# Minibinder design review: a bacterial DUF771 domain-containing protein

The target is a bacterial DUF771 domain-containing protein.

Target sequence: MQQVFNVSVPVPDDVVIISKEEYLNLLSDNEQGKWWDIDNLQELLGIGRSKLINDILLNPDIKKEVDLSINPNGFIVYPKGKGSRYKILATKARKYFEDNFGSILLNS

Starting binder: SKFMRTLMAVMYMMKPMVKEAARTGKNQELVVIMKDPKLLERVARESIKEAKRRYGDALSVRPSIQNILILTLDVEALDAEALLQ

Predicted starting complex, target first:
């Protein structure tokens, strides 16, 4: 994949510096067009299930933005009853939580 | 030290990001992926200070999920003194 810059920068072996476009391309096989369940979102965020549901997904300020039934630009289908599951559009979830890391994950 | 080499690499990339944004008229974004979460916090803290010092609000540095650091250059926020950095 073409890099945005023509520079060579020495970095440690377990650190990678790439363009945002290259980063998204590396993720695409696992995310593009994929609908996740809540376990996938837990893994993305590195938090417990109870915290994810109660402190993030059910937080009204977050729910207004992410709930597809409320916001046409949303990306999460919330369960409607017993036995129903969360369905989460992977690419939008990654972008949303990357963009809102400080306000959602560091402060919660 | 791994911290110093990582920090120097991130800081070295700031000027190329600004030059490319100025050359193309387009915003630039880099992702720094790190394995060690302790490294992320230290590199983020120092990189945020340096980005603010050199480029003010034009260059944003922020830690994010999955132990990454995201650098975002807003070309509309660049000014003449920032371009000399």
């Amino acid at each position: 994949m073409q890099q945005v810059f023509n520079v060579s920068v020495p970095v440690p072996d377990d650190v990678v510096i790439i363009s945002k476009e290259e980063y998204l391309n590396l993720l695409s096989d696992n995310e593009q067009g994929k609908w996740w369940d809540i376990d996938n979102l837990q893994e993305l965020l590195g938090i417990g299930r109870s915290k994810l549901i109660n402190d993030i997904l059910l937080n009204p300020d977050i729910k207004k933005e992410v709930d597809l039934s409320i916001n046409p630009n949303g990306f999460i289908v919330y369960p409607k009853g017993k036995g129903s599951r969360y369905k989460i559009l992977a690419t939008k979830a990654r972008k949303y939580f990357e963009d809102n890391f400080g306000s959602i994950l560091l402060n919660s | 030290s791994k911290f110093m080499r990582t920090l120097m690499a991130v800081m070295y990339m700031m000027k190329p990001m600004v030059k490319e944004a100025a050359r193309t008229g387009k915003n630039q974004e880099l992702v720094v992926i790190m394995k060690d979460p302790k490294l992320l916090e230290r590199v983020a803290r120092e990189s945020i200070k340096e980005a603010k010092r050199r480029y003010g609000d034009a260059l944003s540095v922020r830690p994010s999920i999955q132990n990454i650091l995201i650098l975002t250059l807003d070309v509309e926020a660049l000014d003449a003194e920032a371009l000399l950095q």

All structures here are computed rather than measured, as is every judgment of whether an edit helps or harms binding.

## The first helix and the strands

The variant with phenylalanine in place of binder Tyr12 and alanine in place of Leu39 shows much poorer predicted binding. In the first helix, Phe12 still rests on target Val9, while in the second, Ala39 gives up the leucine's light touch on target Val15. Farther off, binder Arg62, Pro63 and Ile65 lose contacts with target Asp99, Phe101 and Leu45, respectively. Neither edit can be blamed alone.

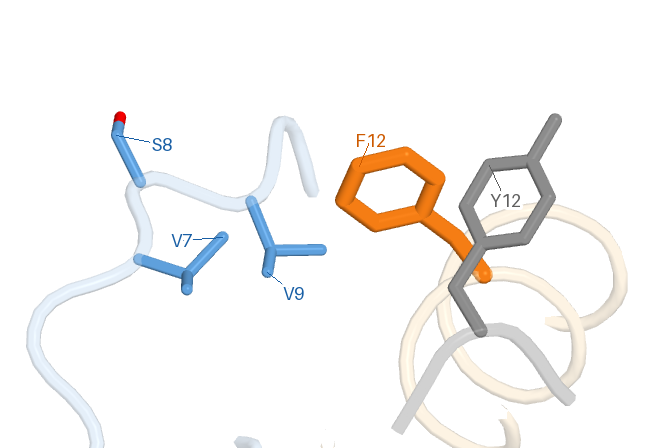
Phenylalanine in place of Tyr12 near target Val7, Ser8 and Val9, with the old side chain gray, the new one orange and target residues blue. In every panel, a dashed line is a polar contact in that particular model; a bond that most other predictions lack is treated as absent in the text.

Looking at methionine in place of binder Ala9 with aspartate in place of Val31, the computed verdict is strongly unfavorable, and no reliable pose emerges. Ala9 only grazes target Val9, Pro10, Val11 and Ile17. Val31, in the first strand, pairs its backbone with target Ile18 and lies against target Lys20 and Tyr23. Crowding by methionine or a partly buried charge on aspartate could each be responsible.

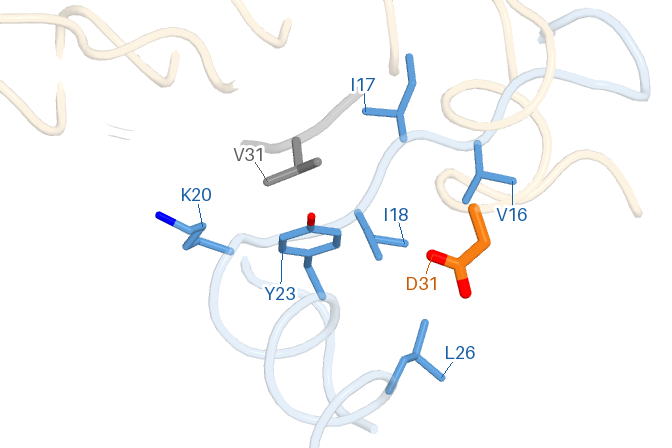
Aspartate in place of Val31, laid onto the earlier design's pose, near target Ile18, Lys20 and Tyr23.

All told, the variant with only valine in place of binder Ala9 is predicted to bind far more weakly. Valine presses on target Val9, Val11 and Ile17, but binder Lys2 and Arg5 leave target Pro12, and binder Pro16 leaves target Val7. The branched side chain may gain its own contacts by displacing the rest of the helix.

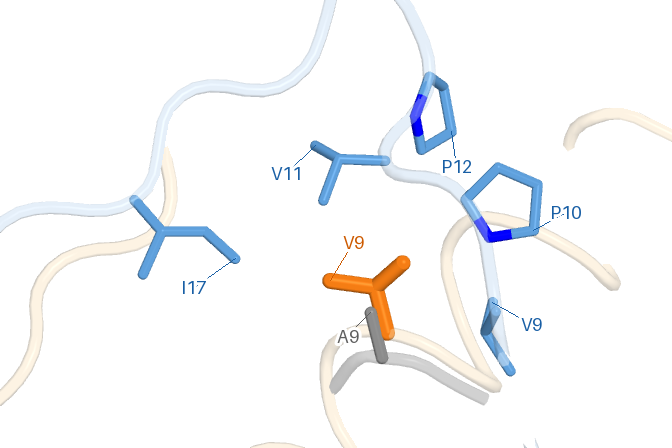
Valine in place of Ala9, beside target Val9, Val11 and Ile17.

Tyrosine in place of binder Met17, in the first helix, gives much poorer modelled binding. Methionine lies against target Phe5, whereas tyrosine reaches target Ser19 and hydrogen-bonds to its backbone. Binder Glu20 also loses Phe5, and binder Arg62 comes near the like charge of target Lys20. The new bond seems a poor trade for nonpolar cover over the phenyl ring.

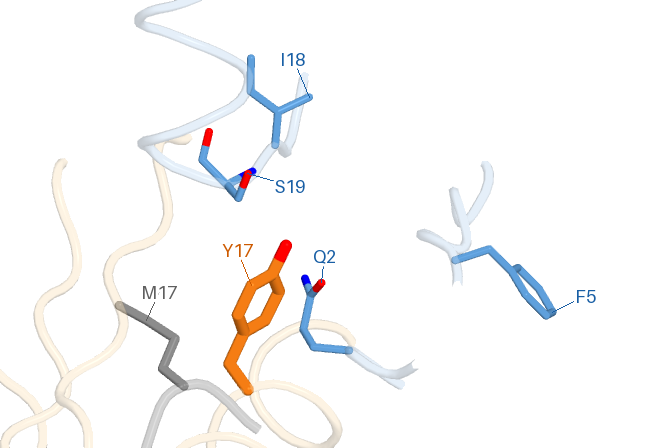
Tyrosine in place of Met17, with target Phe5, Ile18 and Ser19.

For methionine in place of binder Arg5 with aspartate in place of Ile68, the predicted verdict is strongly unfavorable, with no dependable model of the complex. Arg5 sits on target Pro12, and Ile68, in the third strand, sits on target Tyr23. A carboxylate is a poor substitute for a greasy side chain against an aromatic ring, though the paired edits leave the cause open.

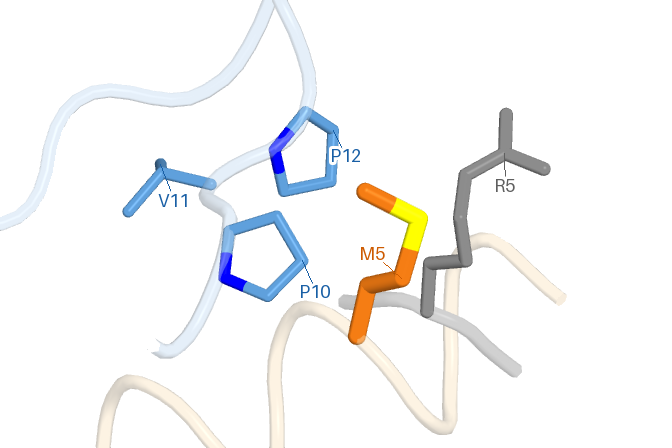
Methionine in place of Arg5, near target Pro10, Val11 and Pro12.

## Around target Phe5, Pro12 and Tyr23

The variant with histidine in place of binder Glu20 is predicted to bind more strongly. Both residues contact target Phe5 from the first helix, but a flat, largely neutral imidazole plausibly suits that ring better than a carboxylate does. Elsewhere, binder Ile70 gains contact with target Glu98, while binder Arg62 loses its hydrogen bond to that residue's backbone. His20 is carried forward in the working design.

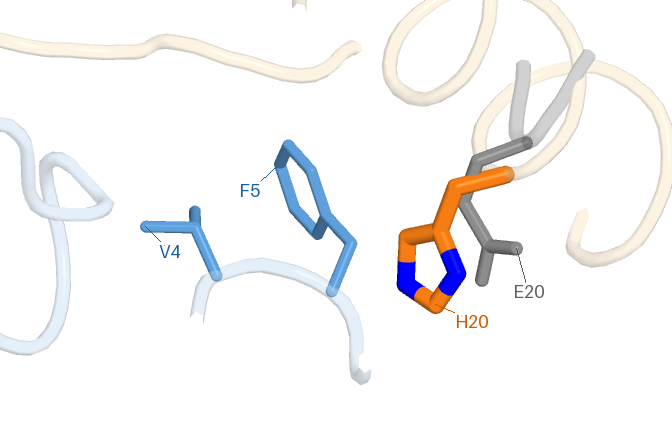
Histidine in place of Glu20, beside target Val4 and Phe5.

Against this working design, isoleucine in place of binder Lys2 with phenylalanine in place of Pro63 shows far poorer computed binding and no trustworthy pose. Lys2 touches target Pro12 and forms a salt bridge with target Asp14, which isoleucine cannot do. Pro63, in the second strand, meets target Phe101, where a larger ring may not fit.

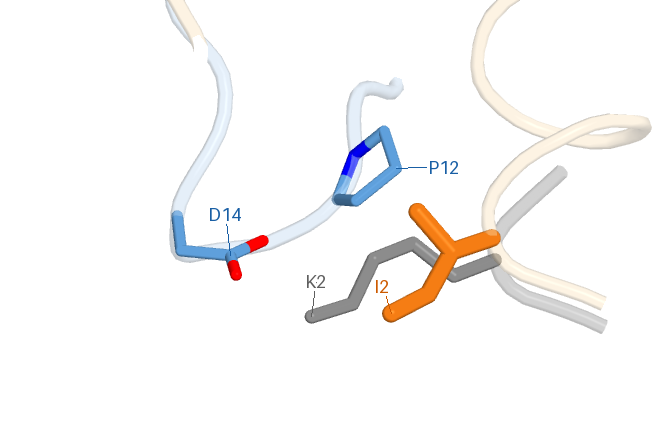
Isoleucine in place of Lys2, with target Pro12 and Asp14.

With leucine in place of binder Ile33 and histidine in place of Leu39, the modelled verdict is strongly unfavorable. Leu33 keeps the first strand's backbone bond to target Val16 and its contacts with Val16 and Tyr23, and adds target Ile18. His39 finds no lasting partner, and the first helix exchanges contacts, losing some with target Val4, Val7 and Pro12. Leucine's weaker preference for strands or the loss of Leu39 could matter, but the local contacts do not explain the drop.

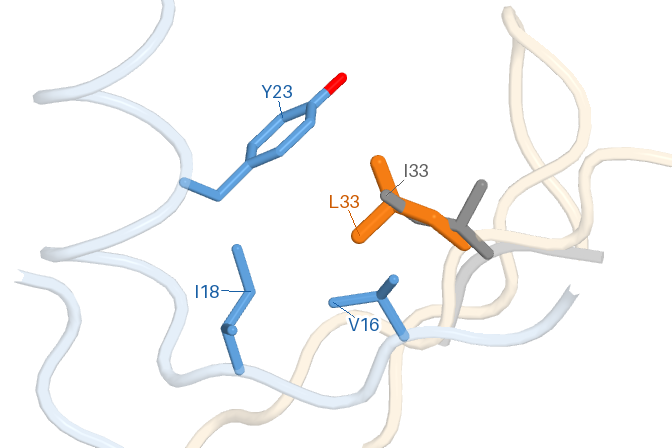
Leucine in place of Ile33, among target Val16, Ile18 and Tyr23.

Overall, the variant with lysine in place of binder Tyr12 and isoleucine in place of Val31 is expected to bind much more weakly. Ile31 preserves the valine's contacts. Lys12 only brushes target Val9, where tyrosine covers both Val7 and Val9, and binder Lys2 and Met17 lose contacts too. Removing a ring from this nonpolar patch is the likelier cause, although it is not tested alone.

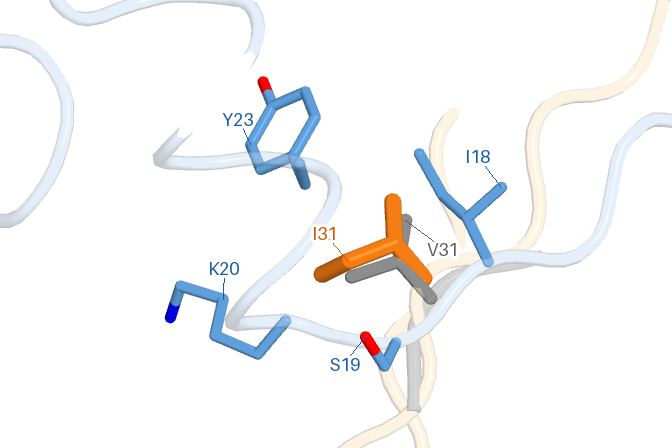
Isoleucine in place of Val31, near target Ile18, Lys20 and Tyr23.

Serine in place of binder Thr6 with tryptophan in place of Ile68 gives much poorer predicted binding, and the pose is uncertain. Thr6, in the first helix, rests on target Val15, and serine lacks its methyl group. Tryptophan may be too bulky for the isoleucine's seat on target Tyr23. Either edit could account for the result.

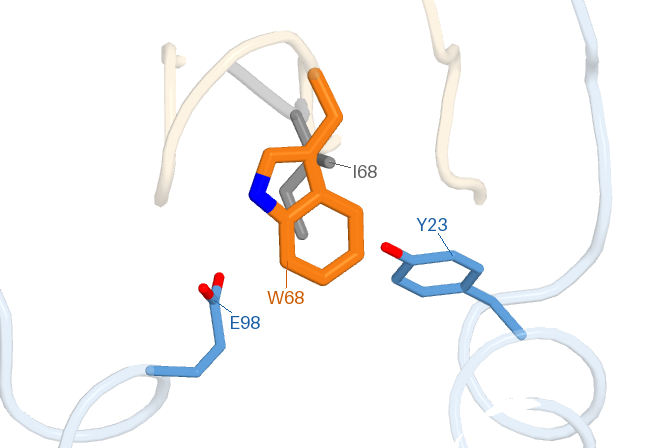
Tryptophan in place of Ile68, with target Tyr23 and Glu98.

## Around target Lys20 and Glu98

Looking at alanine in place of binder Glu29, the computed verdict is strongly unfavorable, with no convincing pose. This first-strand glutamate meets target Lys20 through a backbone hydrogen bond, side-chain packing and a salt bridge. Alanine could still make the backbone bond, so the side chain appears to matter.

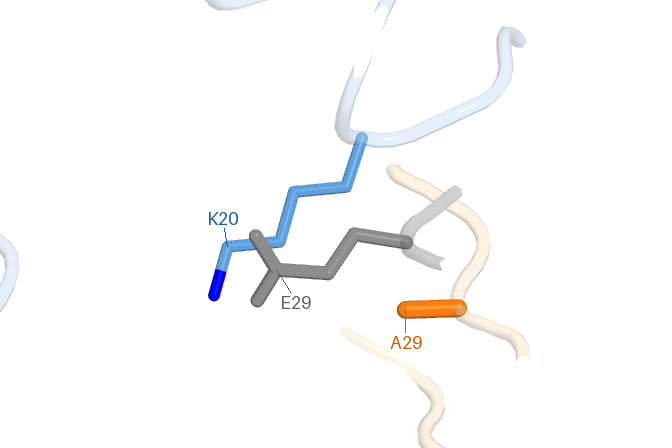
Alanine in place of Glu29, beside target Lys20.

The variant with tyrosine in place of binder Ser64 is predicted to bind far more weakly. The second-strand serine hydrogen-bonds to the backbone of target Glu98, whereas tyrosine merely leans on that residue. Binder Arg62 loses its salt bridge with target Asp99, and binder Gln66 trades a bond to the backbone of target Glu43 for one to target Arg94. The large ring probably disturbs a close-fitting polar network.

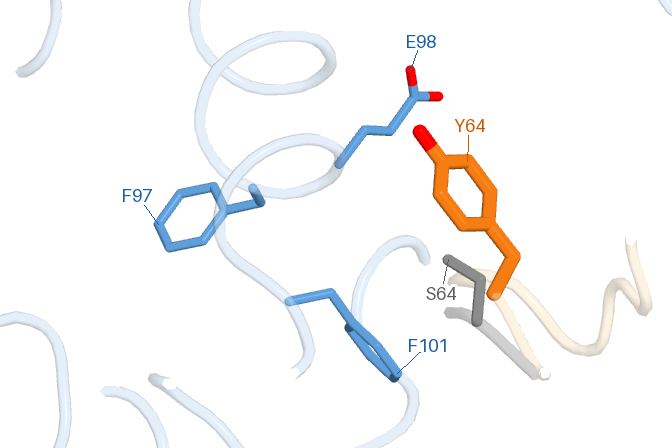
Tyrosine in place of Ser64, near target Phe97, Glu98 and Phe101.

Glutamine in place of binder Glu29 shows much poorer modelled binding. It keeps the backbone bond and packing with target Lys20 but cannot form the salt bridge, and binder Lys35 and Ile70 lose contact with target Asp14 and Glu98, respectively. Since glutamine is nearly the same size as glutamate, this and the alanine result point to the negative charge.

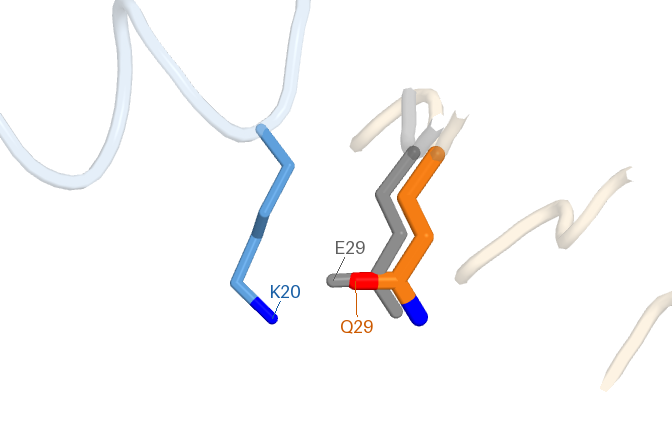
Glutamine in place of Glu29, beside target Lys20.

## The nonpolar surfaces on both sides

For glutamine in place of binder Met13, the predicted verdict is strongly unfavorable. From the first helix, methionine contacts target Val4 and Val9, while glutamine meets target Ile17 instead. Binder Tyr12 and Pro16 both come off target Val7. A polar amide likely sits badly among these hydrocarbon side chains.

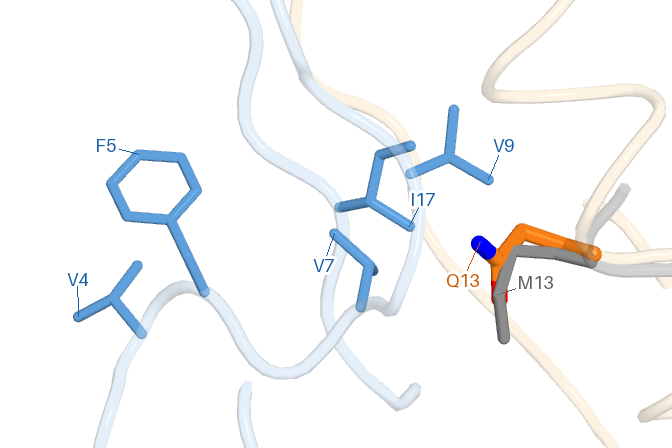
Glutamine in place of Met13, among target Val4, Val9 and Ile17.

All told, the variant with methionine in place of binder Pro63 and valine in place of Ile70 is expected to bind much more weakly, and it cannot be placed with confidence. Pro63 contacts target Phe101, and Ile70, in the third strand, contacts target Glu98. Both variants that replace the proline lose a reliable pose, suggesting that its rigidity matters, but each carries a second edit.

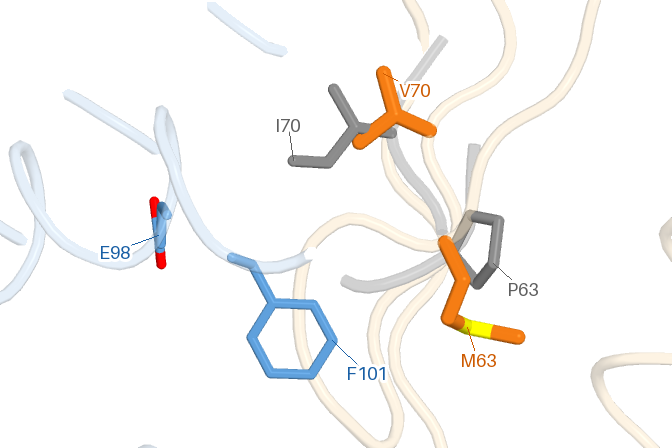
Methionine in place of Pro63 and valine in place of Ile70, with target Glu98 and Phe101.

Leucine in place of binder Val31 with tyrosine in place of Ile65 gives far poorer computed binding and no credible pose. Ile65, in the second strand, nestles among target Leu44, Leu45, Phe97, Glu98 and Phe101, a mostly hydrophobic pocket that tyrosine may overfill. Leucine could also fit less well than valine against target Lys20 and Tyr23.

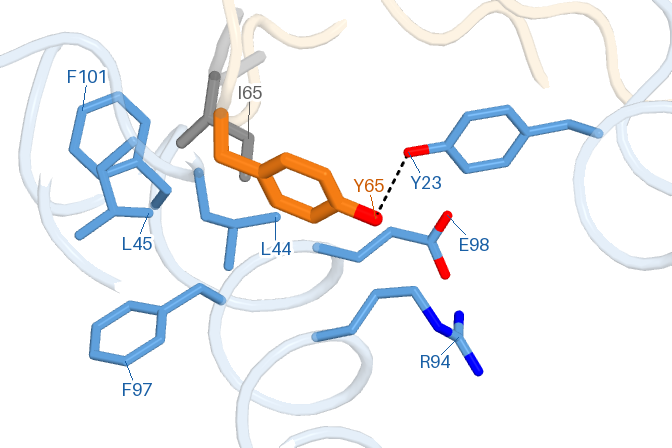
Tyrosine in place of Ile65, among target Leu44, Leu45, Phe97 and Phe101.

With serine in place of binder Ala9, the modelled verdict is unfavorable, though less severely than with valine. Serine contacts target Pro12 instead of the nonpolar patch that alanine grazes. Binder Lys2 loses Pro12 and its salt bridge to target Asp14, and binder Tyr12 loses target Val7. This position seems to prefer a side chain that is both small and nonpolar.

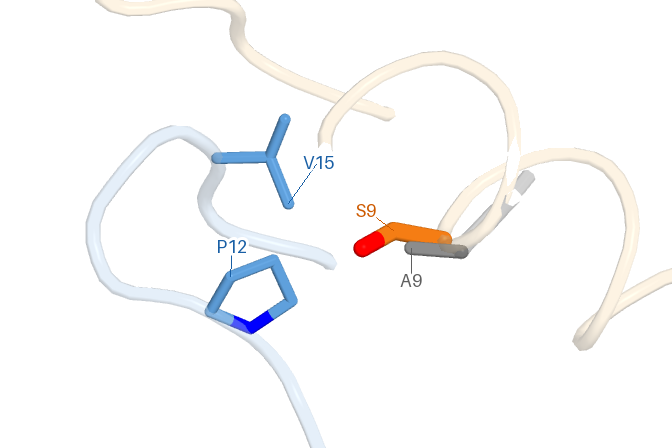
Serine in place of Ala9, with the old binder laid onto the new pose, near target Pro12 and Val15.

The variant with lysine in place of binder Val31 is predicted to bind far more weakly. Lysine keeps the backbone bond to target Ile18 and contact with Tyr23, and gains a salt bridge to target Glu98. However, it no longer packs against target Lys20, and binder Ile33 slips off target Val16. The ion pair apparently cannot make up for valine's compact fit.

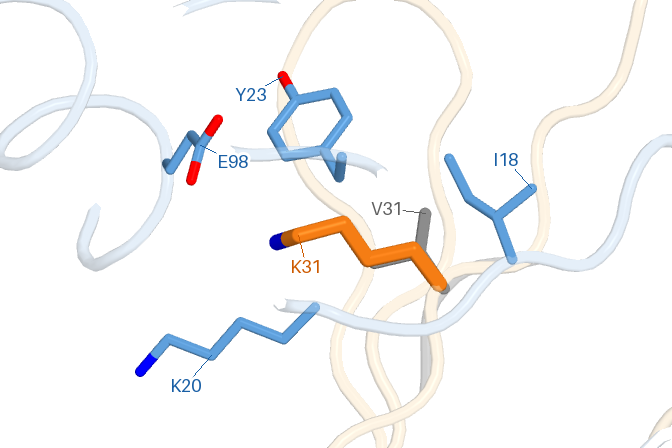
Lysine in place of Val31, with target Ile18, Lys20, Tyr23 and Glu98.

Alanine in place of binder Arg5 with isoleucine in place of Met13 shows better predicted binding. Ala5 still touches target Pro12, and Ile13 keeps target Val4 while giving up Val9. Binder Arg62 regains its bond to the backbone of target Glu98, while binder Leu30 and Ile70 lose target Ile17 and Glu98, respectively. Alanine favors helices, and isoleucine, unlike glutamine, keeps position 13 nonpolar, but the contacts do not clearly explain the gain and neither edit can take sole credit. Both join the working design.

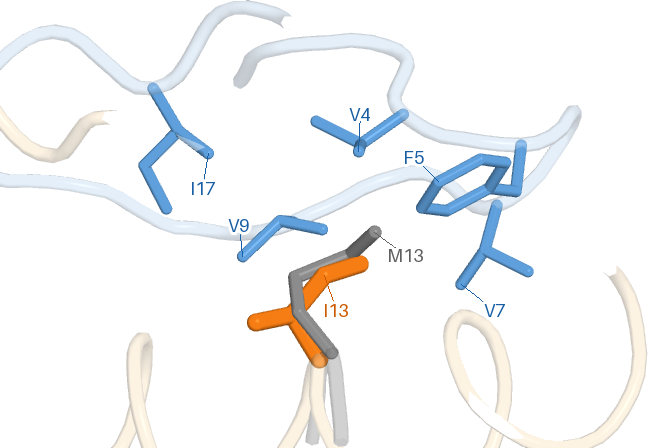
Isoleucine in place of Met13, among target Val4, Phe5, Val7 and Val9.

## The whole interface

The best design carries Ala5, Ile13 and His20. It is predicted to bind better than the starting binder, and its interface is modelled with confidence.

Final binder: SKFMATLMAVMYIMKPMVKHAARTGKNQELVVIMKDPKLLERVARESIKEAKRRYGDALSVRPSIQNILILTLDVEALDAEALLQ

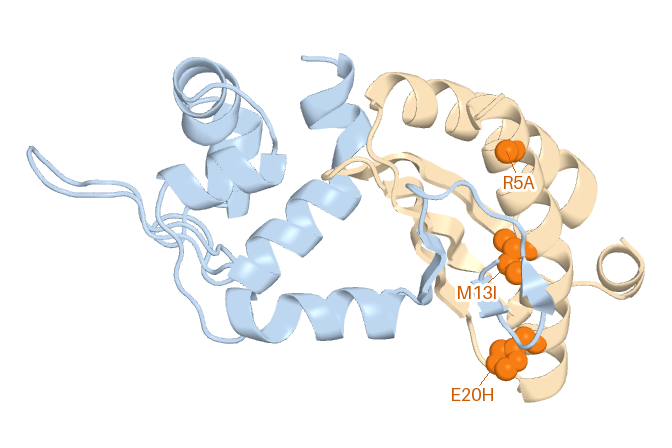
The final complex, with the target pale blue, the binder pale orange and the side chains that differ from the start as orange spheres.

Along the target's N-terminal stretch, the predictions favor a close-lying, largely nonpolar helix. They favor alanine at binder position 9, a hydrophobic residue at 13, and Met17 and His20 against target Phe5. Tyr12 covers target Val7 and Val9, and Lys2 pairs with target Asp14, while position 5 needs no long side chain.

In the binder's first strand, they favor backbone pairing of positions 29, 31 and 33 with target Lys20, Ile18 and Val16. Position 29 appears to need a negative charge, although its salt bridge is absent from the final model. Compact, branched Val31, Ile33 and Ile68 cover target Tyr23.

Against the target's helices, they favor a small hydrogen-bonding serine at binder position 64. The best design also keeps Pro63 on target Phe101, Ile65 in the hydrophobic pocket, Arg62 paired with target Asp99, and Gln66 bonded to the backbone of target Glu43 and Leu44. Support for Pro63 and Ile65 comes only from paired edits, and Arg62 and Gln66 are untested.

The predictions argue against added bulk at binder positions 9, 17 and 64, polar side chains at 9 and 13, a neutral residue at 29 and a charge at 31. A new hydrogen bond or salt bridge is not expected to help when it costs the surrounding fit.